Side-chain swaps in a minibinder against ribonuclease VapC

The target is the bacterial ribonuclease VapC, a member of a family known as the toxins of toxin-antitoxin systems.

Target sequence: MIVDASAILAILLEESDGDAMEDKLLSPRQRHAMSPVNYLEAAVKADGLKDTRKGAELNNLLADFGIEIVVVTPEQALLAREAYKQFGKGNHPAKLNLGDCFAYALAKARREPLLFKGDDFRMTDIEAAI

Starting binder, 80 residues: SNALANAYIDYVKKNAKNPDDGIAMLSALLQKGVDMFDAKLKALADAGESDETAHMAKETKSNKRLFSKRILEEQYELSQ

The predicted pose of the binder on its target:
């Protein structure tokens, strides 16, 4: 399944829905992937925290769950552009930012569900993992 | 490493009567291991925050995830 920054941050920051995200990532035989754009988005937030240990913990979480950071392809760039035109901030109630569009693009390109927190992706045609 | 999960899997391989019995045994052992890790995490939380307890809690969470994933993977393989 494809992992958005919001899902891994929910686990890292021990948010109320972090347990549900973790349970889904523990599903057997599932390979997990994350766009480098979403990894950077999560890392910037983790590195900006007062607790300086959270930045290193992010990488440990990726390893523990077997989340691979995958390459961004030209197909993904085109899908992300279409996602922003259709669902982007200022264009649609979903208000996808650029990072969201790459999570969307990776999930569409691989035809896999997206693991995310919140409502924005639910207003799109993406398949939700939970 | 995942020494606890491997010990539980070896026990199931030696003692399960059939694959369905092995699946049931792994479910019980998964819960037993999860309860052990959660008890350790609770004890660390009750001891208060320090650099040492934070490191131990992080390591315990990592070991719980690796343990759980390994047991669930074995259970899935028996279900095939």
């Amino acid at each position: 399944m494809i992992v958005d920054a919001s899902a891994i941050l929910a686990i890292l920051l021990e948010e109320s829905d972090g347990d549900a995200m973790e349970d889904k990532l523990l599903s057997p035989r599932q390979r997990h992937a994350m766009s480098p754009v979403n990894y950077l988005e999560a890392a910037v937030k983790a590195d900006g925290l007062k607790d300086t240990r959270k930045g290193a913990e992010l990488n440990n979480l990726l390893a523990d769950f077997g989340i691979e950071i995958v390459v961004v392809t030209p197909e993904q760039a085109l899908l992300a552009r279409e996602a922003y035109k259709q669902f982007g901030k200022g264009n649609h109630p979903a208000k996808l930012n650029l990072g969201d569009c790459f999570a969307y693009a990776l999930a569409k390109a691989r035809r896999e569900p997206l693991l995310f927190k919140g409502d924005d992706f639910r207003m799109t045609d993406i398949e939700a993992a939970i | 490493s995942n020494a606890l999960a491997n010990a539980y899997i070896d026990y199931v391989k030696k003692n399960a009567k059939n694959p369905d019995d092995g699946i049931a045994m792994l479910s019980a052992l998964l819960q037993k291991g999860v309860d052990m890790f959660d008890a350790k995490l609770k004890a660390l939380a009750d001891a208060g925050e320090s650099d040492e307890t934070a490191h131990m809690a992080k390591e315990t969470k990592s070991n719980k995830r690796l343990f759980s994933k390994r047991i669930l993977e074995e259970q899935y393989e028996l279900s095939q």

The site is a largely helical surface rich in charged side chains. The target's Glu14, Glu22, Glu57 and Asp64 supply negative charge, Arg29 and Arg53 supply positive charge, and Leu26, Pro28 and Phe65 offer nonpolar surface. The starting binder meets this site with its third helix, where every swap lies unless noted otherwise.

All structures and changes in binding described here are computed, and none is measured. Each round alters the current lead, initially the starting binder, and is compared with it.

Round 1. The swap Leu72Trp replaces a binder leucine that rests against the target's Leu26. The variant is predicted to bind more weakly and is set aside. The calculation gives no reliable placement for it, so the tryptophan's contacts are unknown. The large ring may be hard to fit where the leucine sits.

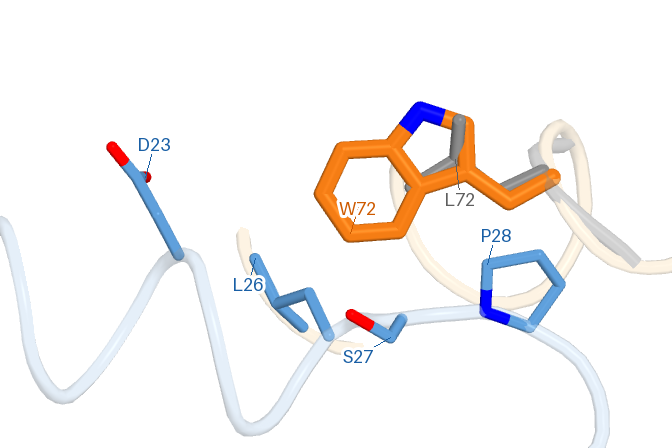
Leu72Trp overlaid on the earlier design's pose, with the old side chain in gray, the new one in orange and the target's Asp23, Leu26, Ser27 and Pro28 in blue. Dashes in these pictures mark polar contacts in a single prediction; the text follows the consensus of the predictions, so the two can differ.

Round 2. Ala54Gly removes the methyl group with which the binder touches the target's Arg53. Computed binding goes down, and alanine stays. No dependable model of the complex emerges, but glycine offers less packing surface and tends to destabilize helices, and either effect could contribute.

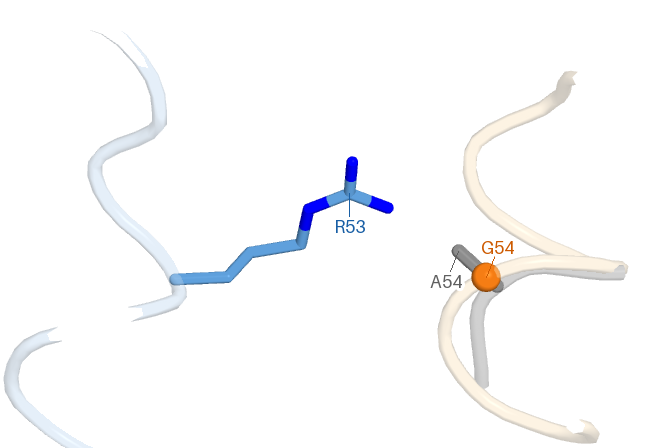
Ala54Gly beside the target's Arg53, superimposed on the earlier design's pose.

Round 3. The binder's Tyr76 lies against Pro28 and Arg29 in a target loop, and Tyr76Phe takes away its hydroxyl. The swap is disfavored by the calculation and is dropped. The bound arrangement is uncertain, although so small a chemical change suggests that the hydroxyl matters along with the ring.

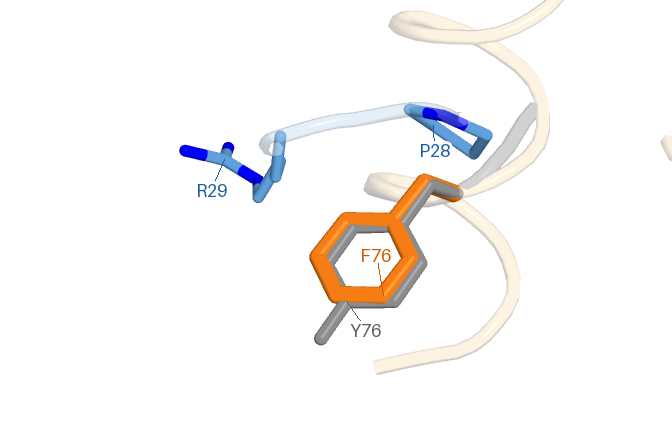
Tyr76Phe with the target's Pro28 and Arg29.

Round 4. Leu66Phe and Leu72Phe are made together. The binder's Leu66 only grazes the target's Asp64, while Leu72 leans on the target's Leu26. Predicted affinity falls, and neither swap is kept. The variant cannot be placed with confidence. Rigid aromatic rings may fit less well than the leucines, but the effects of the two swaps cannot be separated.

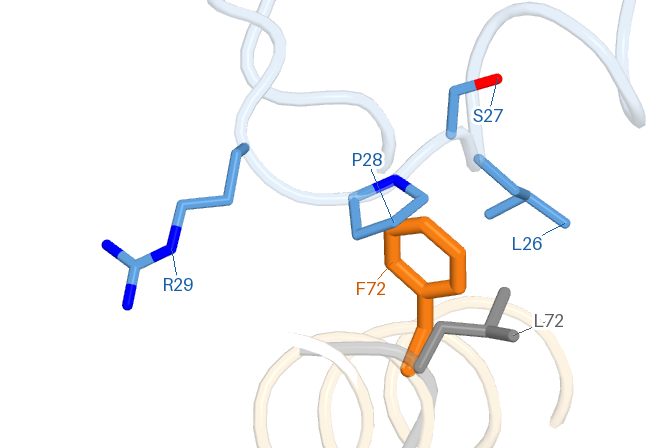
Leu72Phe laid onto the earlier design's pose, near the target's Leu26, Ser27, Pro28 and Arg29.

Round 5. Lys69Phe changes a lysine in light contact with the target's Leu25, Leu26, Ser27, Gln30, Asp64 and Phe65. The calculation disfavors it, so the current lead is unchanged. There is no trustworthy picture of the new contacts. A flexible, positive side chain plausibly suits the neighborhood of Asp64 better than a nonpolar ring does.

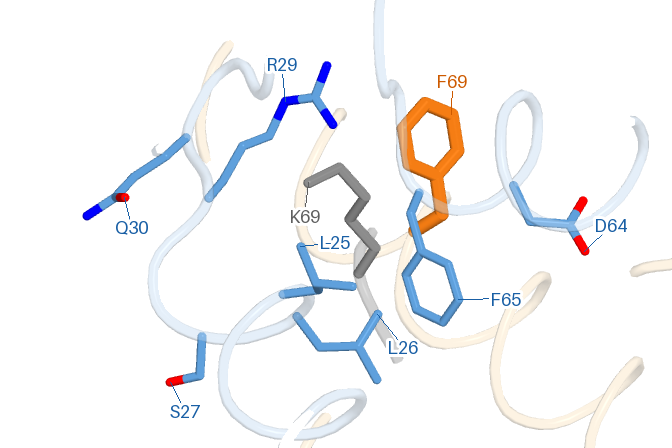
Lys69Phe among the target's Leu25, Leu26, Ser27, Arg29, Gln30, Asp64 and Phe65.

Round 6. This round pairs Ala54Leu with Leu66Lys. The alanine sits against the target's Arg53, and the leucine brushes the target's Asp64. The pair is predicted to bind more weakly and is not carried forward. A lysine near an aspartate might seem attractive, but no settled structure is available to show a pairing, and either swap could be responsible for the loss.

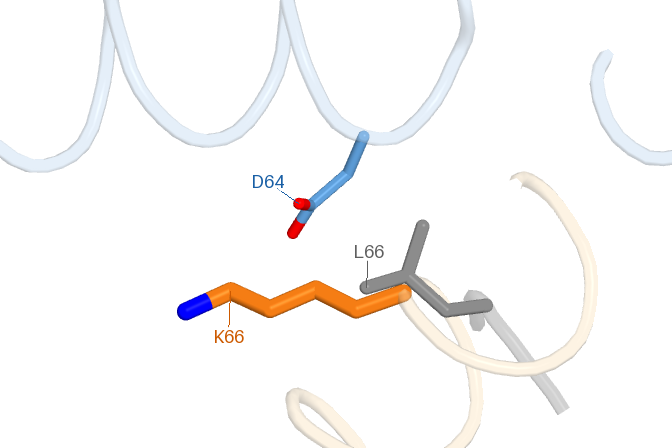
Leu66Lys next to the target's Asp64.

Round 7. Lys58Ile replaces a lysine that lies along the target's Glu57 and Asn60. Predicted affinity rises sharply, and this variant becomes the current lead. Ile58 keeps the packing with Glu57 but not with Asn60. Elsewhere, the binder's Arg65 gains contact with the target's Leu61 and loses its salt bridge to Glu22, while the binder's Leu66 settles against Asp64. The old lysine forms no salt bridge with Glu57 despite their opposite charges, so a compact nonpolar side chain may cover this surface without the cost of stripping water from a charge.

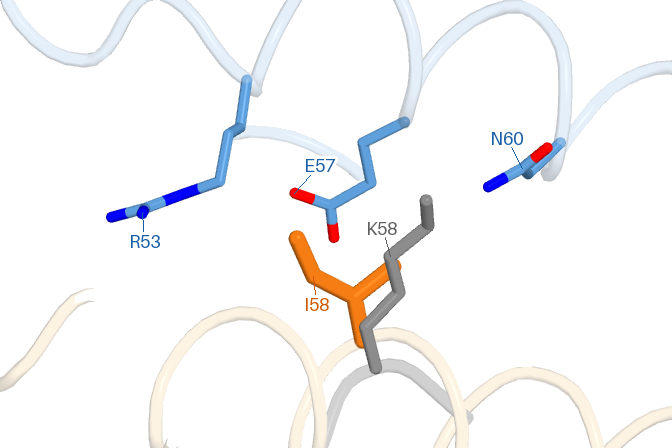
Lys58Ile with the target's Arg53, Glu57 and Asn60.

Round 8. Ile58Tyr puts an aromatic ring in place of the isoleucine touching the target's Glu57. Computed binding goes down, and Ile58 is retained. The tyrosine contacts both Glu57 and Asn60 and makes a hydrogen bond to the latter, so the contacts alone do not explain the result. A hydrogen bond that merely replaces one with water may add little.

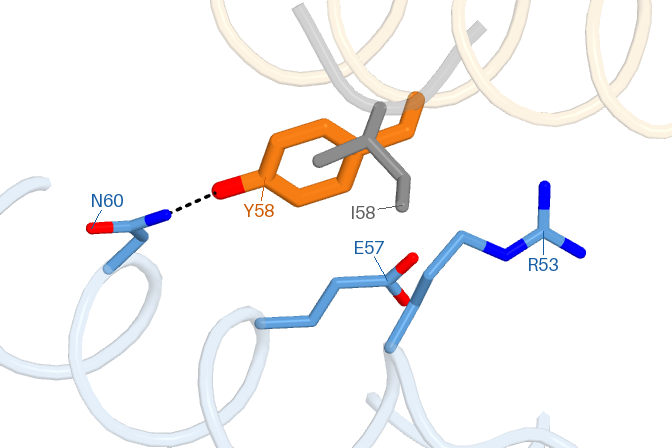
Ile58Tyr alongside the target's Arg53, Glu57 and Asn60.

Round 9. Asp51Trp is combined with Tyr76Gln. The aspartate just reaches the target's Arg53, and the tyrosine covers the target's Pro28 and Arg29. The variant is predicted to bind far more weakly and is discarded. Its position on the target is unresolved. Losing the ring at 76 or trading a negative charge for bulk near Arg53 could each be costly, and this round cannot distinguish them.

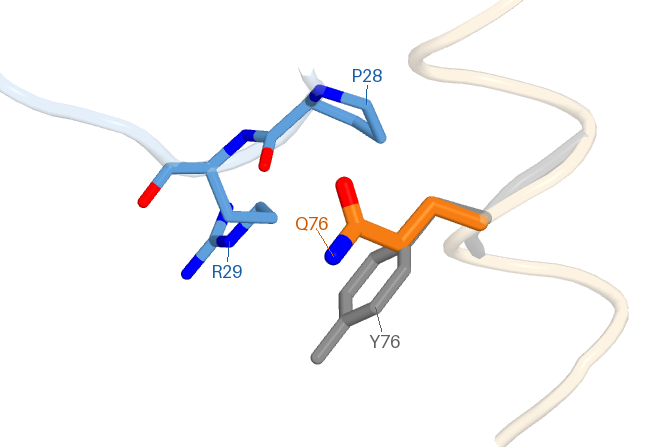
Tyr76Gln superimposed on the earlier design's pose, with the target's Pro28 and Arg29.

Round 10. Leu72Met alters a leucine that, in the current lead, only skims the target's Leu26 and Pro28. Predicted affinity falls, so leucine remains. Methionine does pack against Leu26, which leaves the loss without a clear structural cause. One possibility is that its more flexible chain costs more to hold in place.

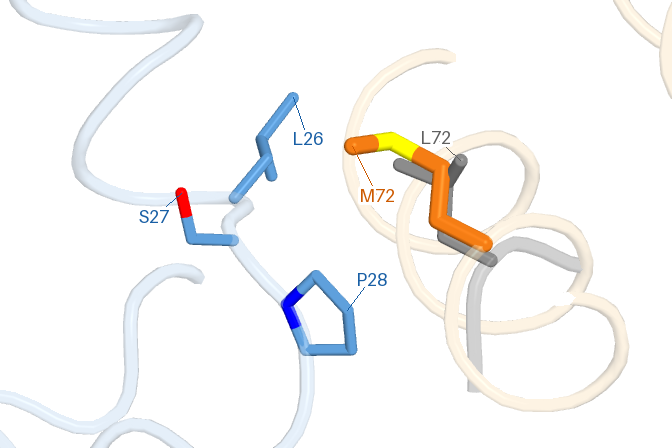
Leu72Met near the target's Leu26, Ser27 and Pro28.

Round 11. Ala54Ile enlarges an alanine that now makes only glancing contact with the target's Arg53. The swap is strongly disfavored by the calculation and is left behind. No reliable bound structure is obtained. Isoleucine, like glycine, supports a helix less well than alanine, and its branched side chain may also crowd the interface.

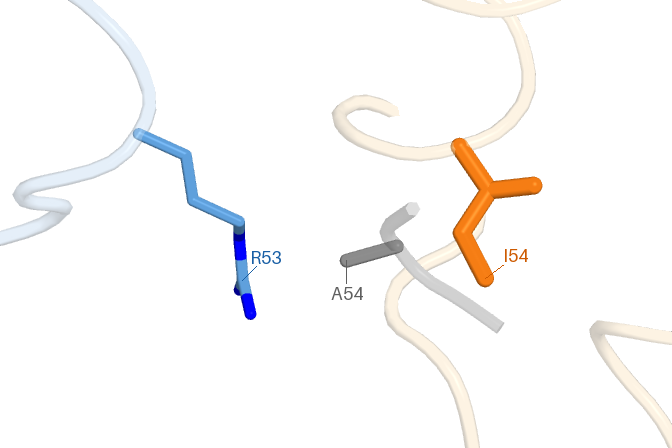
Ala54Ile laid onto the earlier design's pose beside the target's Arg53.

Round 12. Tyr76His exchanges the ring lying on the target's Pro28 and Arg29 for a smaller, more polar one. Computed binding goes down steeply, and tyrosine stays. Histidine touches the same residues and adds a hydrogen bond to Arg29, but farther along the helix the binder's Ile58 loses its packing with the target's Glu57. This suggests that the side chain at 76 influences how the whole helix is seated.

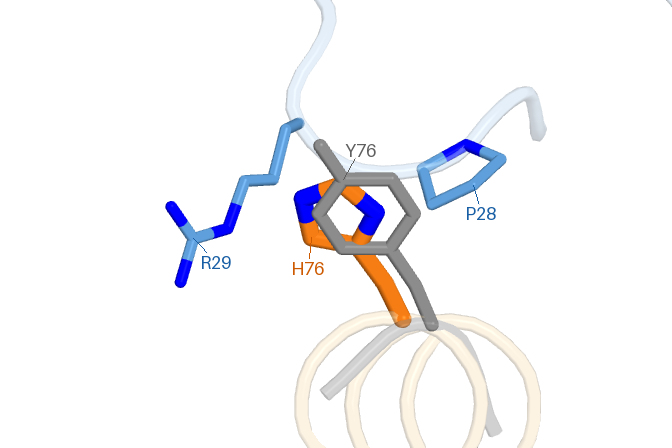
Tyr76His with the target's Pro28 and Arg29.

Round 13. Glu77Ile removes a glutamate that forms a salt bridge with the target's Arg29. Predicted affinity is essentially unchanged, and the current lead keeps its glutamate. Isoleucine makes no persistent contact with the target. The salt bridge therefore seems to contribute little, as is common for charge pairs exposed to water.

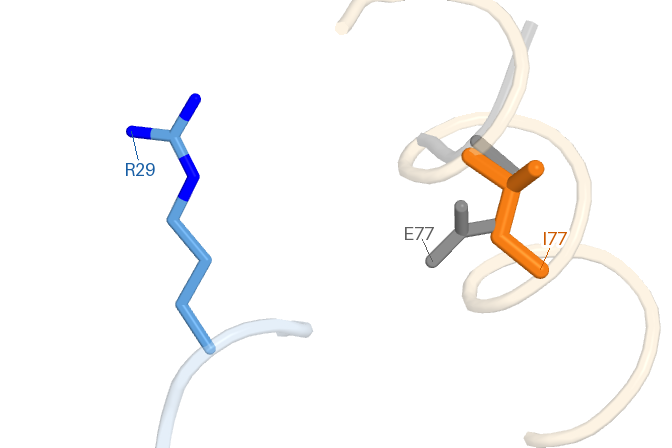
Glu77Ile and the target's Arg29.

Round 14. Asp35Lys, in the binder's second helix, comes together with Ser68Arg. The aspartate has no lasting contact with the target, and the serine lightly touches the target's Leu26. The variant is predicted to bind more tightly, and both swaps pass into the current lead. Arg68 forms salt bridges with the target's Glu22 and Asp23 and lies against Leu26, while Lys35 still makes no steady contact. Arginine's reach and charge offer a plausible explanation, but neither swap is tested alone, and the charge reversal at 35 could act at a distance on this acidic target.

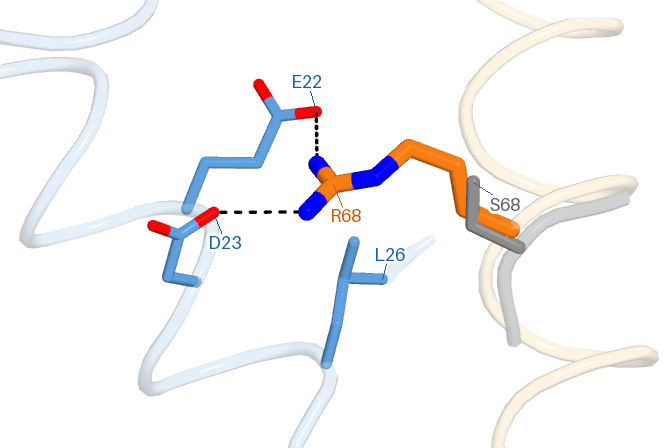
Ser68Arg with the target's Glu22, Asp23 and Leu26.

Round 15. His55Trp replaces a histidine that has no sustained contact with the target. The swap is favored by the calculation and joins the current lead. Tryptophan rests on the target's Arg53 and Ala56. Its broad ring probably spans a gap that histidine leaves open, covering the alanine's methyl group and part of the long arginine side chain.

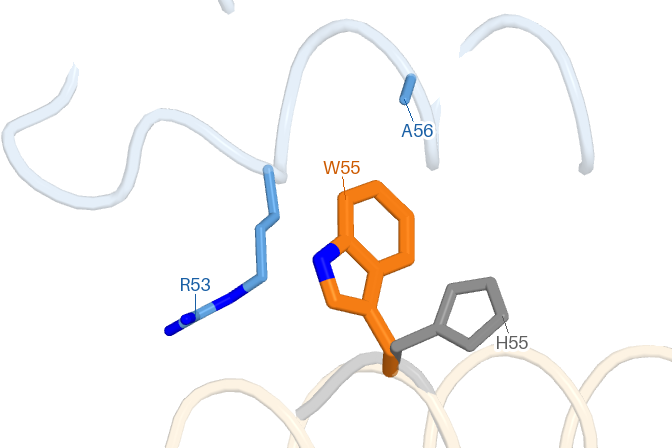
His55Trp beside the target's Arg53 and Ala56.

Round 16. Ala54Glu and Trp55Asp introduce neighboring acidic residues. Both old side chains contact the target's Arg53, and the tryptophan also meets Ala56. Predicted affinity falls by a large margin, and neither swap is adopted. Glu54 still packs against Arg53, Asp55 hardly reaches it, and neither forms a salt bridge. Lost tryptophan packing is a likely contributor, although the glutamate may share the cost.

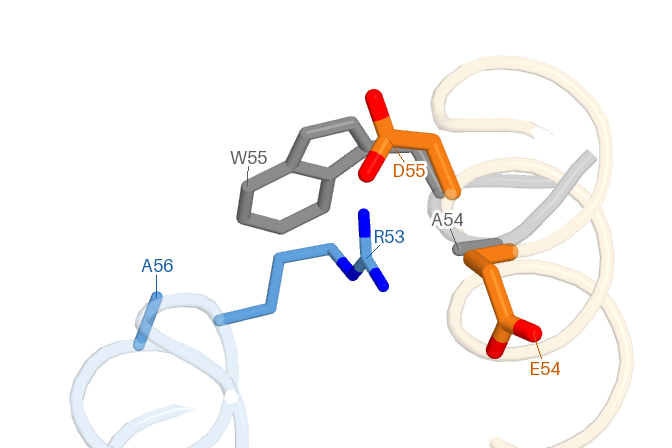
Trp55Asp and Ala54Glu with the target's Arg53 and Ala56.

The best design overall is the lead from round 15, which carries Asp35Lys, His55Trp, Lys58Ile and Ser68Arg. It is predicted to bind far more tightly than the starting binder, and its interface is modelled with confidence.

Final sequence: SNALANAYIDYVKKNAKNPDDGIAMLSALLQKGVKMFDAKLKALADAGESDETAWMAIETKSNKRLFRKRILEEQYELSQ

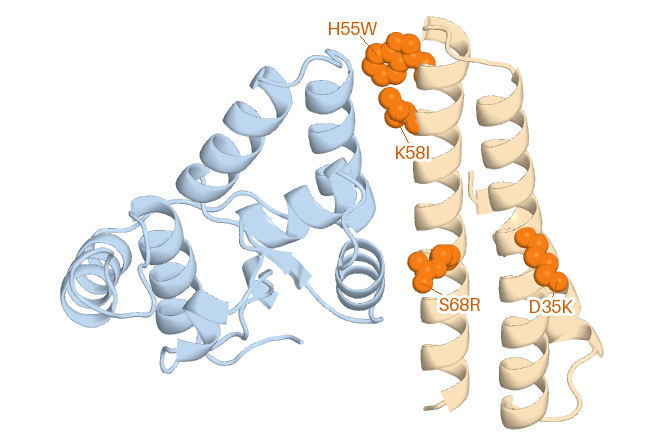
The whole final complex, with the target in pale blue, the binder in pale orange and the side chains that differ from the start as orange spheres.

For this target, the predictions favor a helix with nonpolar packing toward both ends of its contact face and positive charge in between. At one end, a compact hydrophobic residue at binder position 58 and a large aromatic one at 55 cover the target's Arg53, Ala56 and Glu57. Alanine is preferred at 54, and the binder's Asp51 pairs with Arg53 in the final model. At the other end, tyrosine at 76 is the preferred partner for the target's Pro28 and Arg29.

In the middle, the favored design meets the target's acids with long basic side chains. The binder's Lys61 pairs with Glu14, Arg65 with Asp64, and Arg68 with Glu22 and Asp23. These arginines also supply packing, Arg65 against the target's Glu22, Leu61 and Phe65 and Arg68 against Leu26. The target's Asp64 is further held by a hydrogen bond from Ser62, contact with Leu66 and a hydrogen bond to its backbone from Lys69, which also lies on Leu26. Binder positions 61, 62 and 65 are never varied, so their roles rest on the modelled structure alone.

The predictions argue against glycine or bulky residues at 54, lysine or tyrosine at 58, phenylalanine at 69, an acidic pair at 54 and 55, and the tested replacements for Leu72 and Tyr76, while position 77 tolerates the loss of its charge. An added hydrogen bond or a nearby opposite charge is not enough to raise computed binding, which appears to depend on each side chain fitting without disturbing the rest of the helix's contacts.